Side-chain choices in a nanobody against HypA

The site on the hydrogenase maturation factor HypA from Actinomycetota mixes nonpolar side chains with charged and polar groups, many of them on loops. A binder has to cover the greasy surfaces while giving any polar group it buries a partner in place of water. All structures and binding outcomes here are computed predictions, and none comes from an experiment.

The target sequence is: MHELALCRSIARIAEQHRAGRGVERVGVRLGALRQAVPEALERCWSVVTRGTGLAGSALVFEIVPLVVRCTACGSRTRLREVWLRCDACGSVDVDVVAGDEFVLTYLDLADDAGCAVDAGRAARPGGGH

The starting nanobody is: EVQLVESGGGLVQTGDSLRLSCAASGSISNALLRAWFRQAPGKQRELVARVSLDGKTGYADFAKVRFTISRDTAKQTVYLQMSSLRPEDTAVYYCAVLLGRTLYWGQGTQVTVSS

The two are predicted to dock like this:
């Protein structure tokens, strides 16, 4: 599932940056070209984070619209669907200027008064590969 | 940079099927979009079908029932299976891939459907 893979990637980045502290919210900018479904992302987030230091956190996302610039006429078009076409002149000769994003933008951290993650090297569960 | 080469076009009769192929000269594994467009005489180029990185497909209304886009990620190839062809499907068909923020185009292959 595409949304599950996205959530796994976000969780990996959030784990690296939280430094053992609890997380209340994870902010992500996600381009429309990624074609993620918001409700599916939220469900996948609860599944991916269960039993981790991210459990109970909210995934907060902004879908960035697809915007193209026509190389024929210079006009910018915001596209609701991935049709890659200039609304002003009808040309398909366009460059993407927004809508491909996949960026973790912030973590809202909780005060965490004793999590033992500070054991240094990652305490890997099970030592799996 | 990638080069795209279409093949499989030709002259066919109404009701026939054709399979178009597009081979990439390099990796298109990270392409956010792979697509087929067409341009009929006197008309602007239009989207026929697209497939996203996650495998979700989209089709123009005229193509939804009769055409199928697919890919072979191991061979860096995208296909368009066209069935029940009609004279109005006569066009040059172009393969395109969105790699990074740039849309790369093939040179096109002619499909001509006679009545």

Residues are numbered sequentially along each chain, not by an antibody scheme. Each variant is made from, and compared with, the working design, meaning the best one so far.

1. How does L32N in the binder's CDR1 fare? Result: It ranks lower. Leucine lies against target L33, R34 and D100, whereas asparagine keeps only the contact with target L33. The more polar side chain probably covers this patch less well.

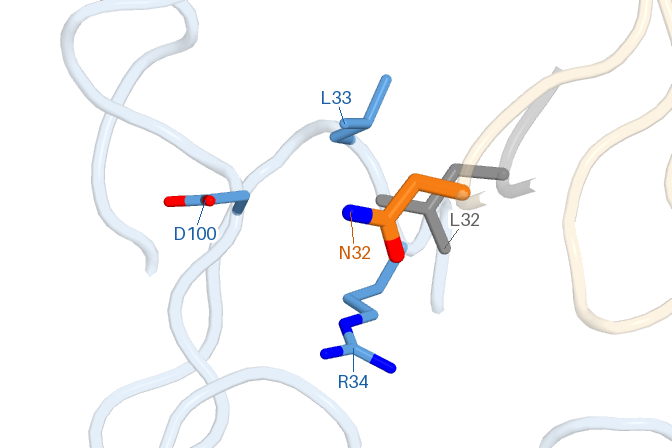
L32N is shown with the old side chain in gray, the new one in orange, and target L33, R34 and D100 in blue. Here and below, any dashes link polar atoms that lie close in one sampled model; the text goes by what most predictions agree on, which may be fewer bonds.

2. What follows from R101W in CDR3? Result: The calculation strongly disfavors it. Arginine rests on target V96, V97 and D100, hydrogen-bonds to the backbone of V96 and V97, and forms salt bridges with D100 and E101. With tryptophan, no reliable binding arrangement is predicted, suggesting that a bulky neutral ring cannot replace this network.

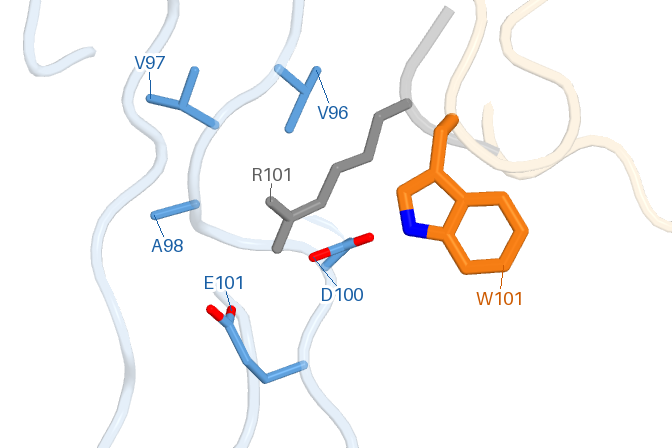
R101W is laid onto the earlier design's pose, beside target V96, V97, A98, D100 and E101.

3. Does G100R, also in CDR3, change the ranking? Result: It ranks about the same, and glycine stays. Neither residue makes a lasting contact with the target, so the added charge apparently finds no partner.

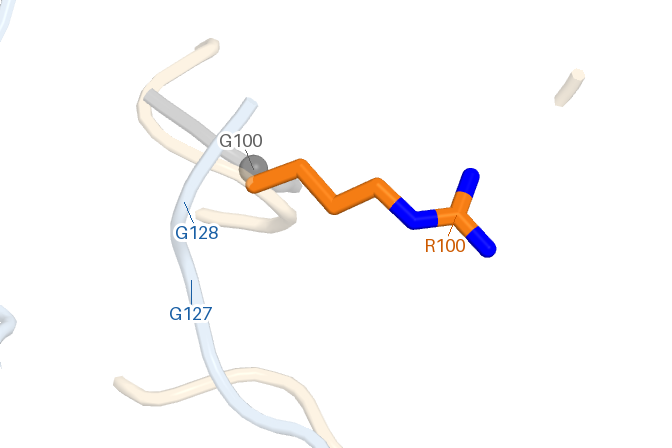
G100R is shown with target G127 and G128.

4. Where does Y59L in CDR2 rank? Result: It is roughly level with the working design and is not kept. Tyrosine and leucine both only graze target W83, so little seems to depend on the binder's ring or hydroxyl here.

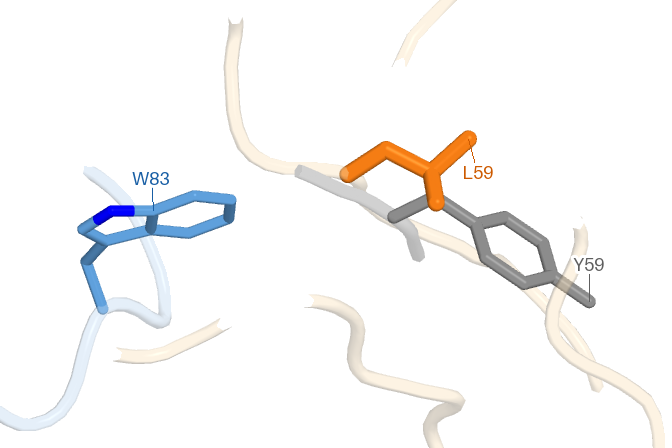
Y59L is shown with target W83.

5. What about Y59M at the same position? Result: The ranking is essentially unchanged, and tyrosine stays. Flexible methionine also just brushes target W83. Binder S52 gains a packing contact with target Q35, to no evident benefit.

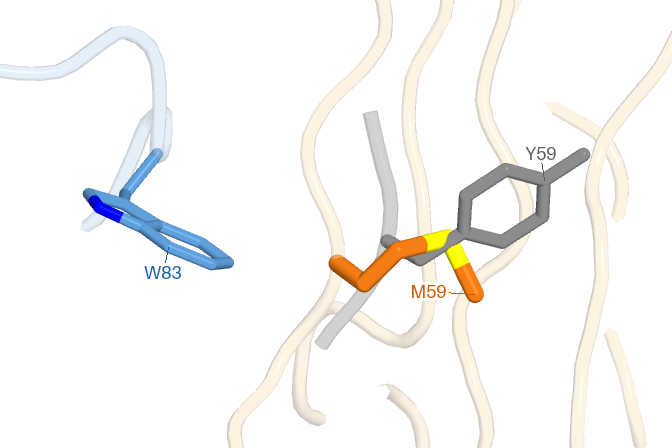
Y59M is shown with target W83.

6. How does R101Y in CDR3 compare? Result: It ranks far lower. The nanobody can no longer be placed on the target with confidence. Tyrosine can donate a hydrogen bond, but it lacks the positive charge that pairs arginine with target D100 and E101, a likely part of the loss.

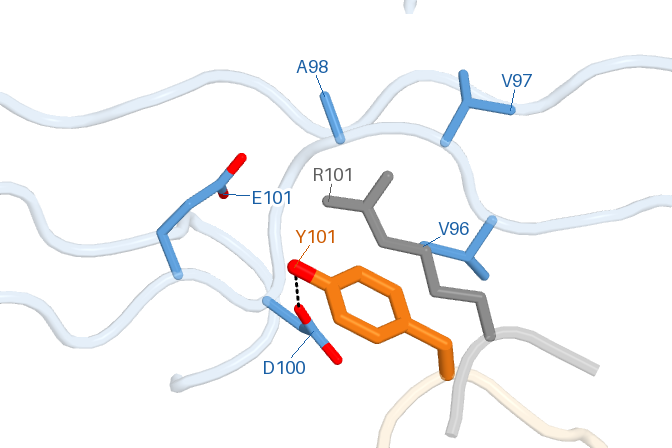
R101Y is shown with target V96, V97, A98, D100 and E101.

7. What does the charge reversal K56E in CDR2 do? Result: It is neither favored nor disfavored, and lysine stays. Lysine forms a salt bridge with target E3 and a hydrogen bond to the backbone of target Q35, while glutamate instead leans on target H2. Binder D54 gains a hydrogen bond to that histidine. Meanwhile binder S52 loses its bond to target Q35, and binder L98 and R101 lose packing against target L33 and V97, respectively. The contacts do not readily explain why these losses cost so little.

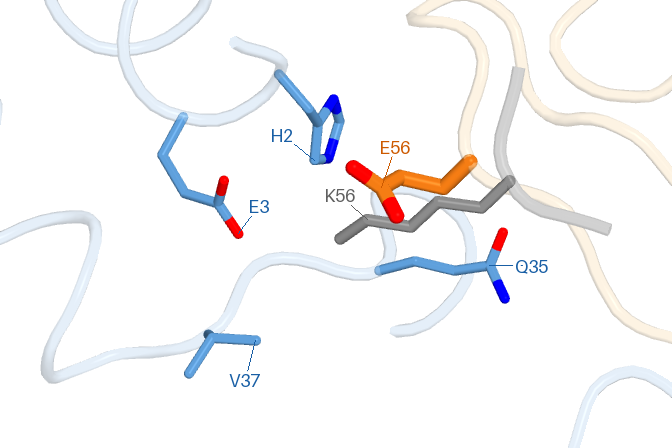
K56E is shown with target H2, E3, Q35 and V37.

8. How does D54S in CDR2 fare? Result: It is favored by the calculation and enters the working design. Aspartate contacts target H2, while serine contacts both H2 and Q35. Binder K56 also gains packing against target Q35, and binder A60 against target W83. A small, neutral side chain may let the loop settle more snugly.

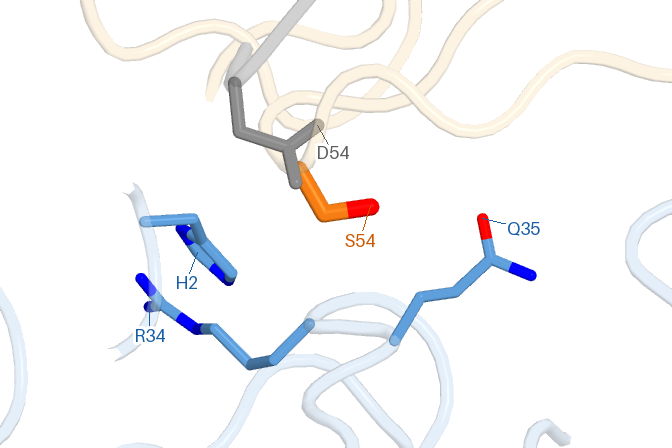
D54S is shown with target H2, R34 and Q35.

9. With S54 in the binder, what does the CDR1 substitution L32N do? Result: It is disfavored, as before. Asparagine keeps target L33 but gives up leucine's contacts with target R34 and D100, and binder L53 loses touch with target H2. The preference for leucine appears to hold with either residue at binder position 54.

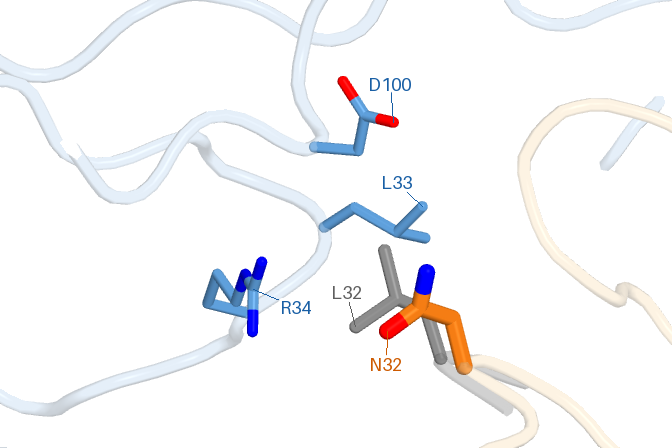
L32N is shown with target L33, R34 and D100.

10. Where does T102Q in CDR3 rank? Result: It comes out about even and is not adopted. Threonine only skims target D95, and the longer glutamine finds no consistent partner, which suggests a peripheral position.

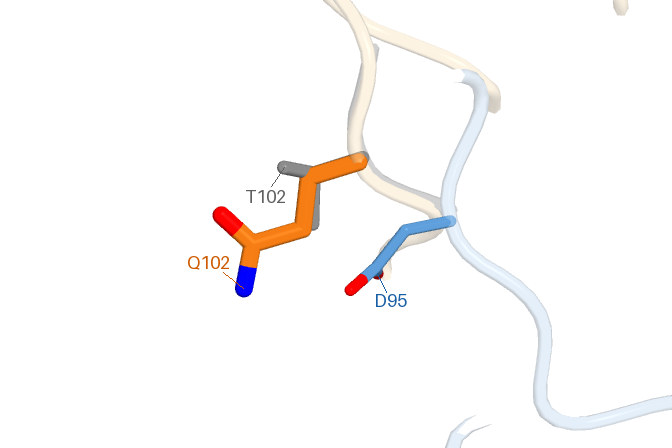
T102Q is shown with target D95.

11. What is the effect of L103S in CDR3? Result: It is strongly disfavored. Leucine sits against target L84, but serine holds no stable contact. Binder A60 also loses target W83, and binder R101 loses its backbone hydrogen bond with target V96. Leucine may both cover nonpolar surface and help hold CDR3 in position.

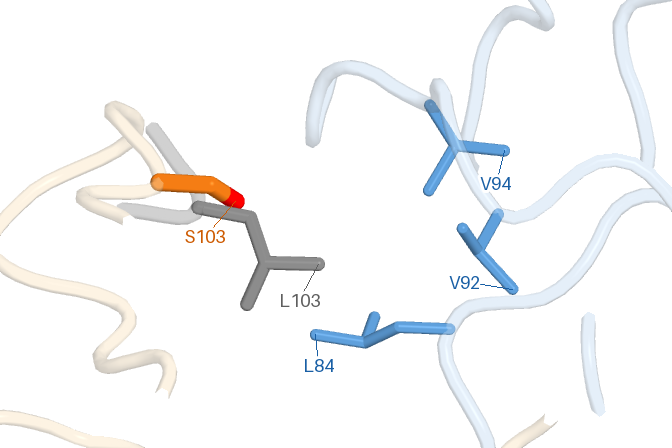
L103S is shown with target L84, V92 and V94.

12. How does L32D in CDR1 compare? Result: The calculation ranks it lower. Aspartate still touches target L33 and forms a salt bridge with target R34, but leucine's packing against target R34 and D100 is gone. As with asparagine, reduced nonpolar coverage is a plausible cause, and the new charge pair does not make up the difference.

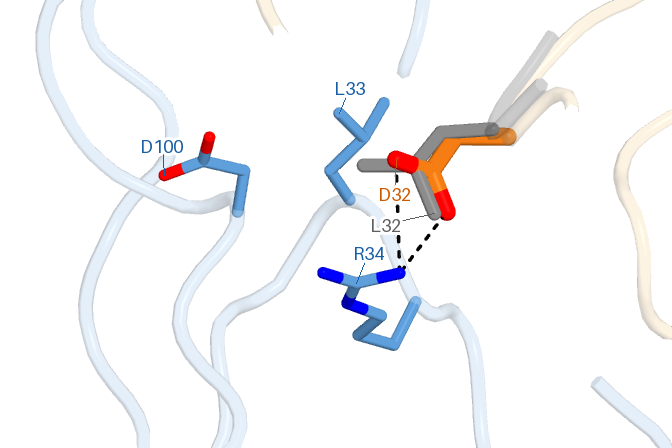
L32D is shown with target L33, R34 and D100.

13. What happens with R101G in CDR3? Result: It ranks far below the working design, and no dependable pose emerges. Glycine removes the side chain that lies along target V96 and V97 and pairs with D100 and E101. Since both aromatic replacements fare similarly, the loss of arginine's charge and reach is a likelier explanation than crowding alone.

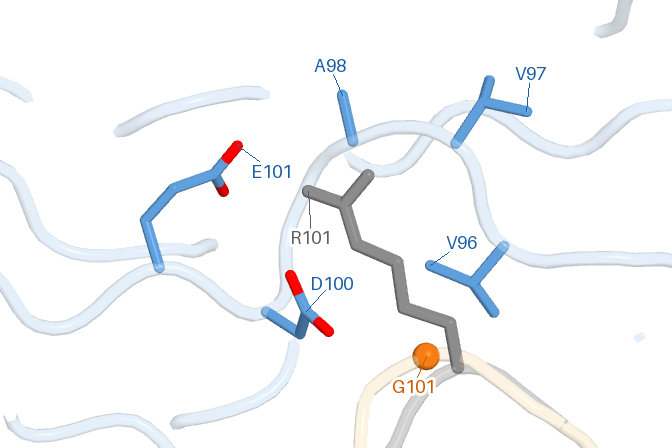
R101G is shown with target V96, V97, A98, D100 and E101.

14. What does S52T in CDR2 do? Result: It ranks higher and is carried forward alongside D54S. Threonine keeps serine's hydrogen bond to target Q35 and adds close contact with target Q35 and V82. Binder R50 gains contact with target W83, and a hydrogen bond to target Q35 is gained by binder S54 and lost by R50. Binder L33 parts from target V82, and binder Q44 loses its bond to the backbone of target C89. The extra methyl group probably fills a small space while leaving the hydroxyl free to bond.

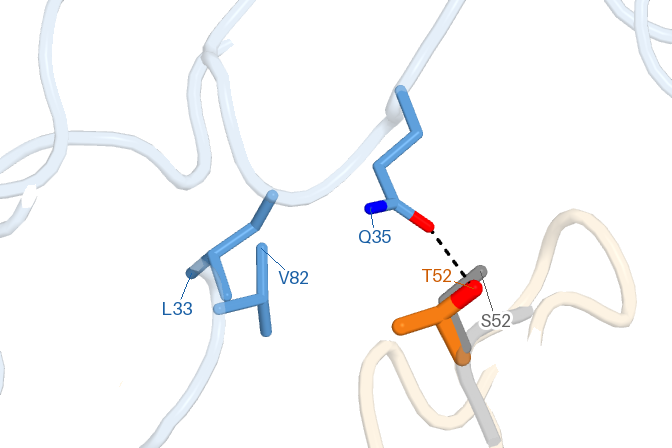
S52T is shown with target L33, Q35 and V82.

15. How does T52Y at that position fare? Result: It is disfavored, so threonine stays. Tyrosine touches target L33, Q35 and V82, but the hydrogen bonds from binder positions 52 and 54 to Q35 disappear. Binder R50 and L53 also lose contact with target W83 and H2, respectively. In exchange, binder F37 meets target L84, and binder Q44 and R101 bond to the backbone of target C89 and V96, respectively. The large ring seems to disturb the CDR2 fit by more than these gains repay.

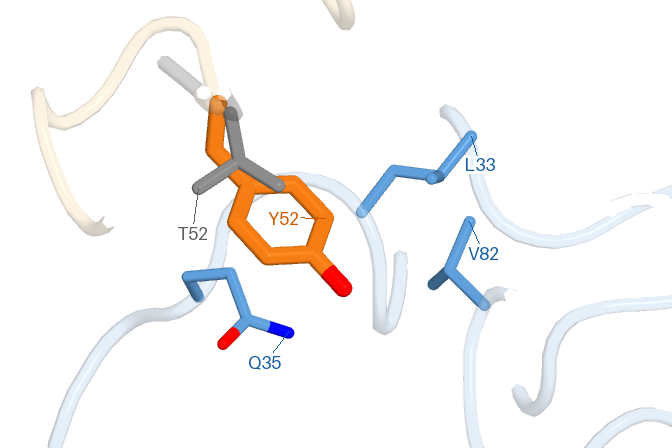
T52Y is shown with target L33, Q35 and V82.

The best design overall carries D54S and S52T. It ranks far higher than the starting nanobody, and its interface is predicted with confidence.

Its sequence is: EVQLVESGGGLVQTGDSLRLSCAASGSISNALLRAWFRQAPGKQRELVARVTLSGKTGYADFAKVRFTISRDTAKQTVYLQMSSLRPEDTAVYYCAVLLGRTLYWGQGTQVTVSS

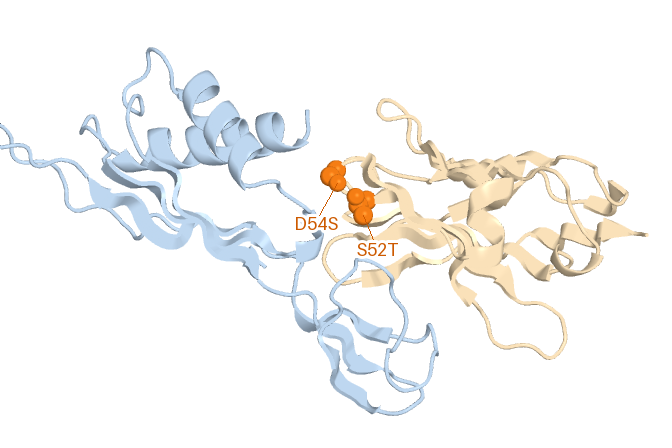
The final complex is shown with the target in pale blue, the binder in pale orange, and the S52T and D54S side chains as orange spheres.

Against this target, the predictions favor arginine at binder position 101, where it runs along target V96 and V97 and pairs with the acidic D100 and E101. They favor leucine at binder position 32, covering target L33, R34 and D100. They also strongly prefer leucine to serine at binder position 103, although its contact with target L84 is not a steady feature of the final model. In CDR2 they favor small hydroxyl-bearing residues, T52 and S54, both hydrogen-bonded to target Q35.

The modelled interface also uses binder L33, F37, R45, L47, R50 and L98 to cover nonpolar target residues, including V82, W83, L84, V92 and V96, though no variant tests these positions. The substitutions tried at binder positions 56, 59, 100 and 102 make little difference. The predictions argue against aromatic residues or glycine at 101, serine at 103, asparagine or aspartate at 32, and a ring as large as tyrosine at 52.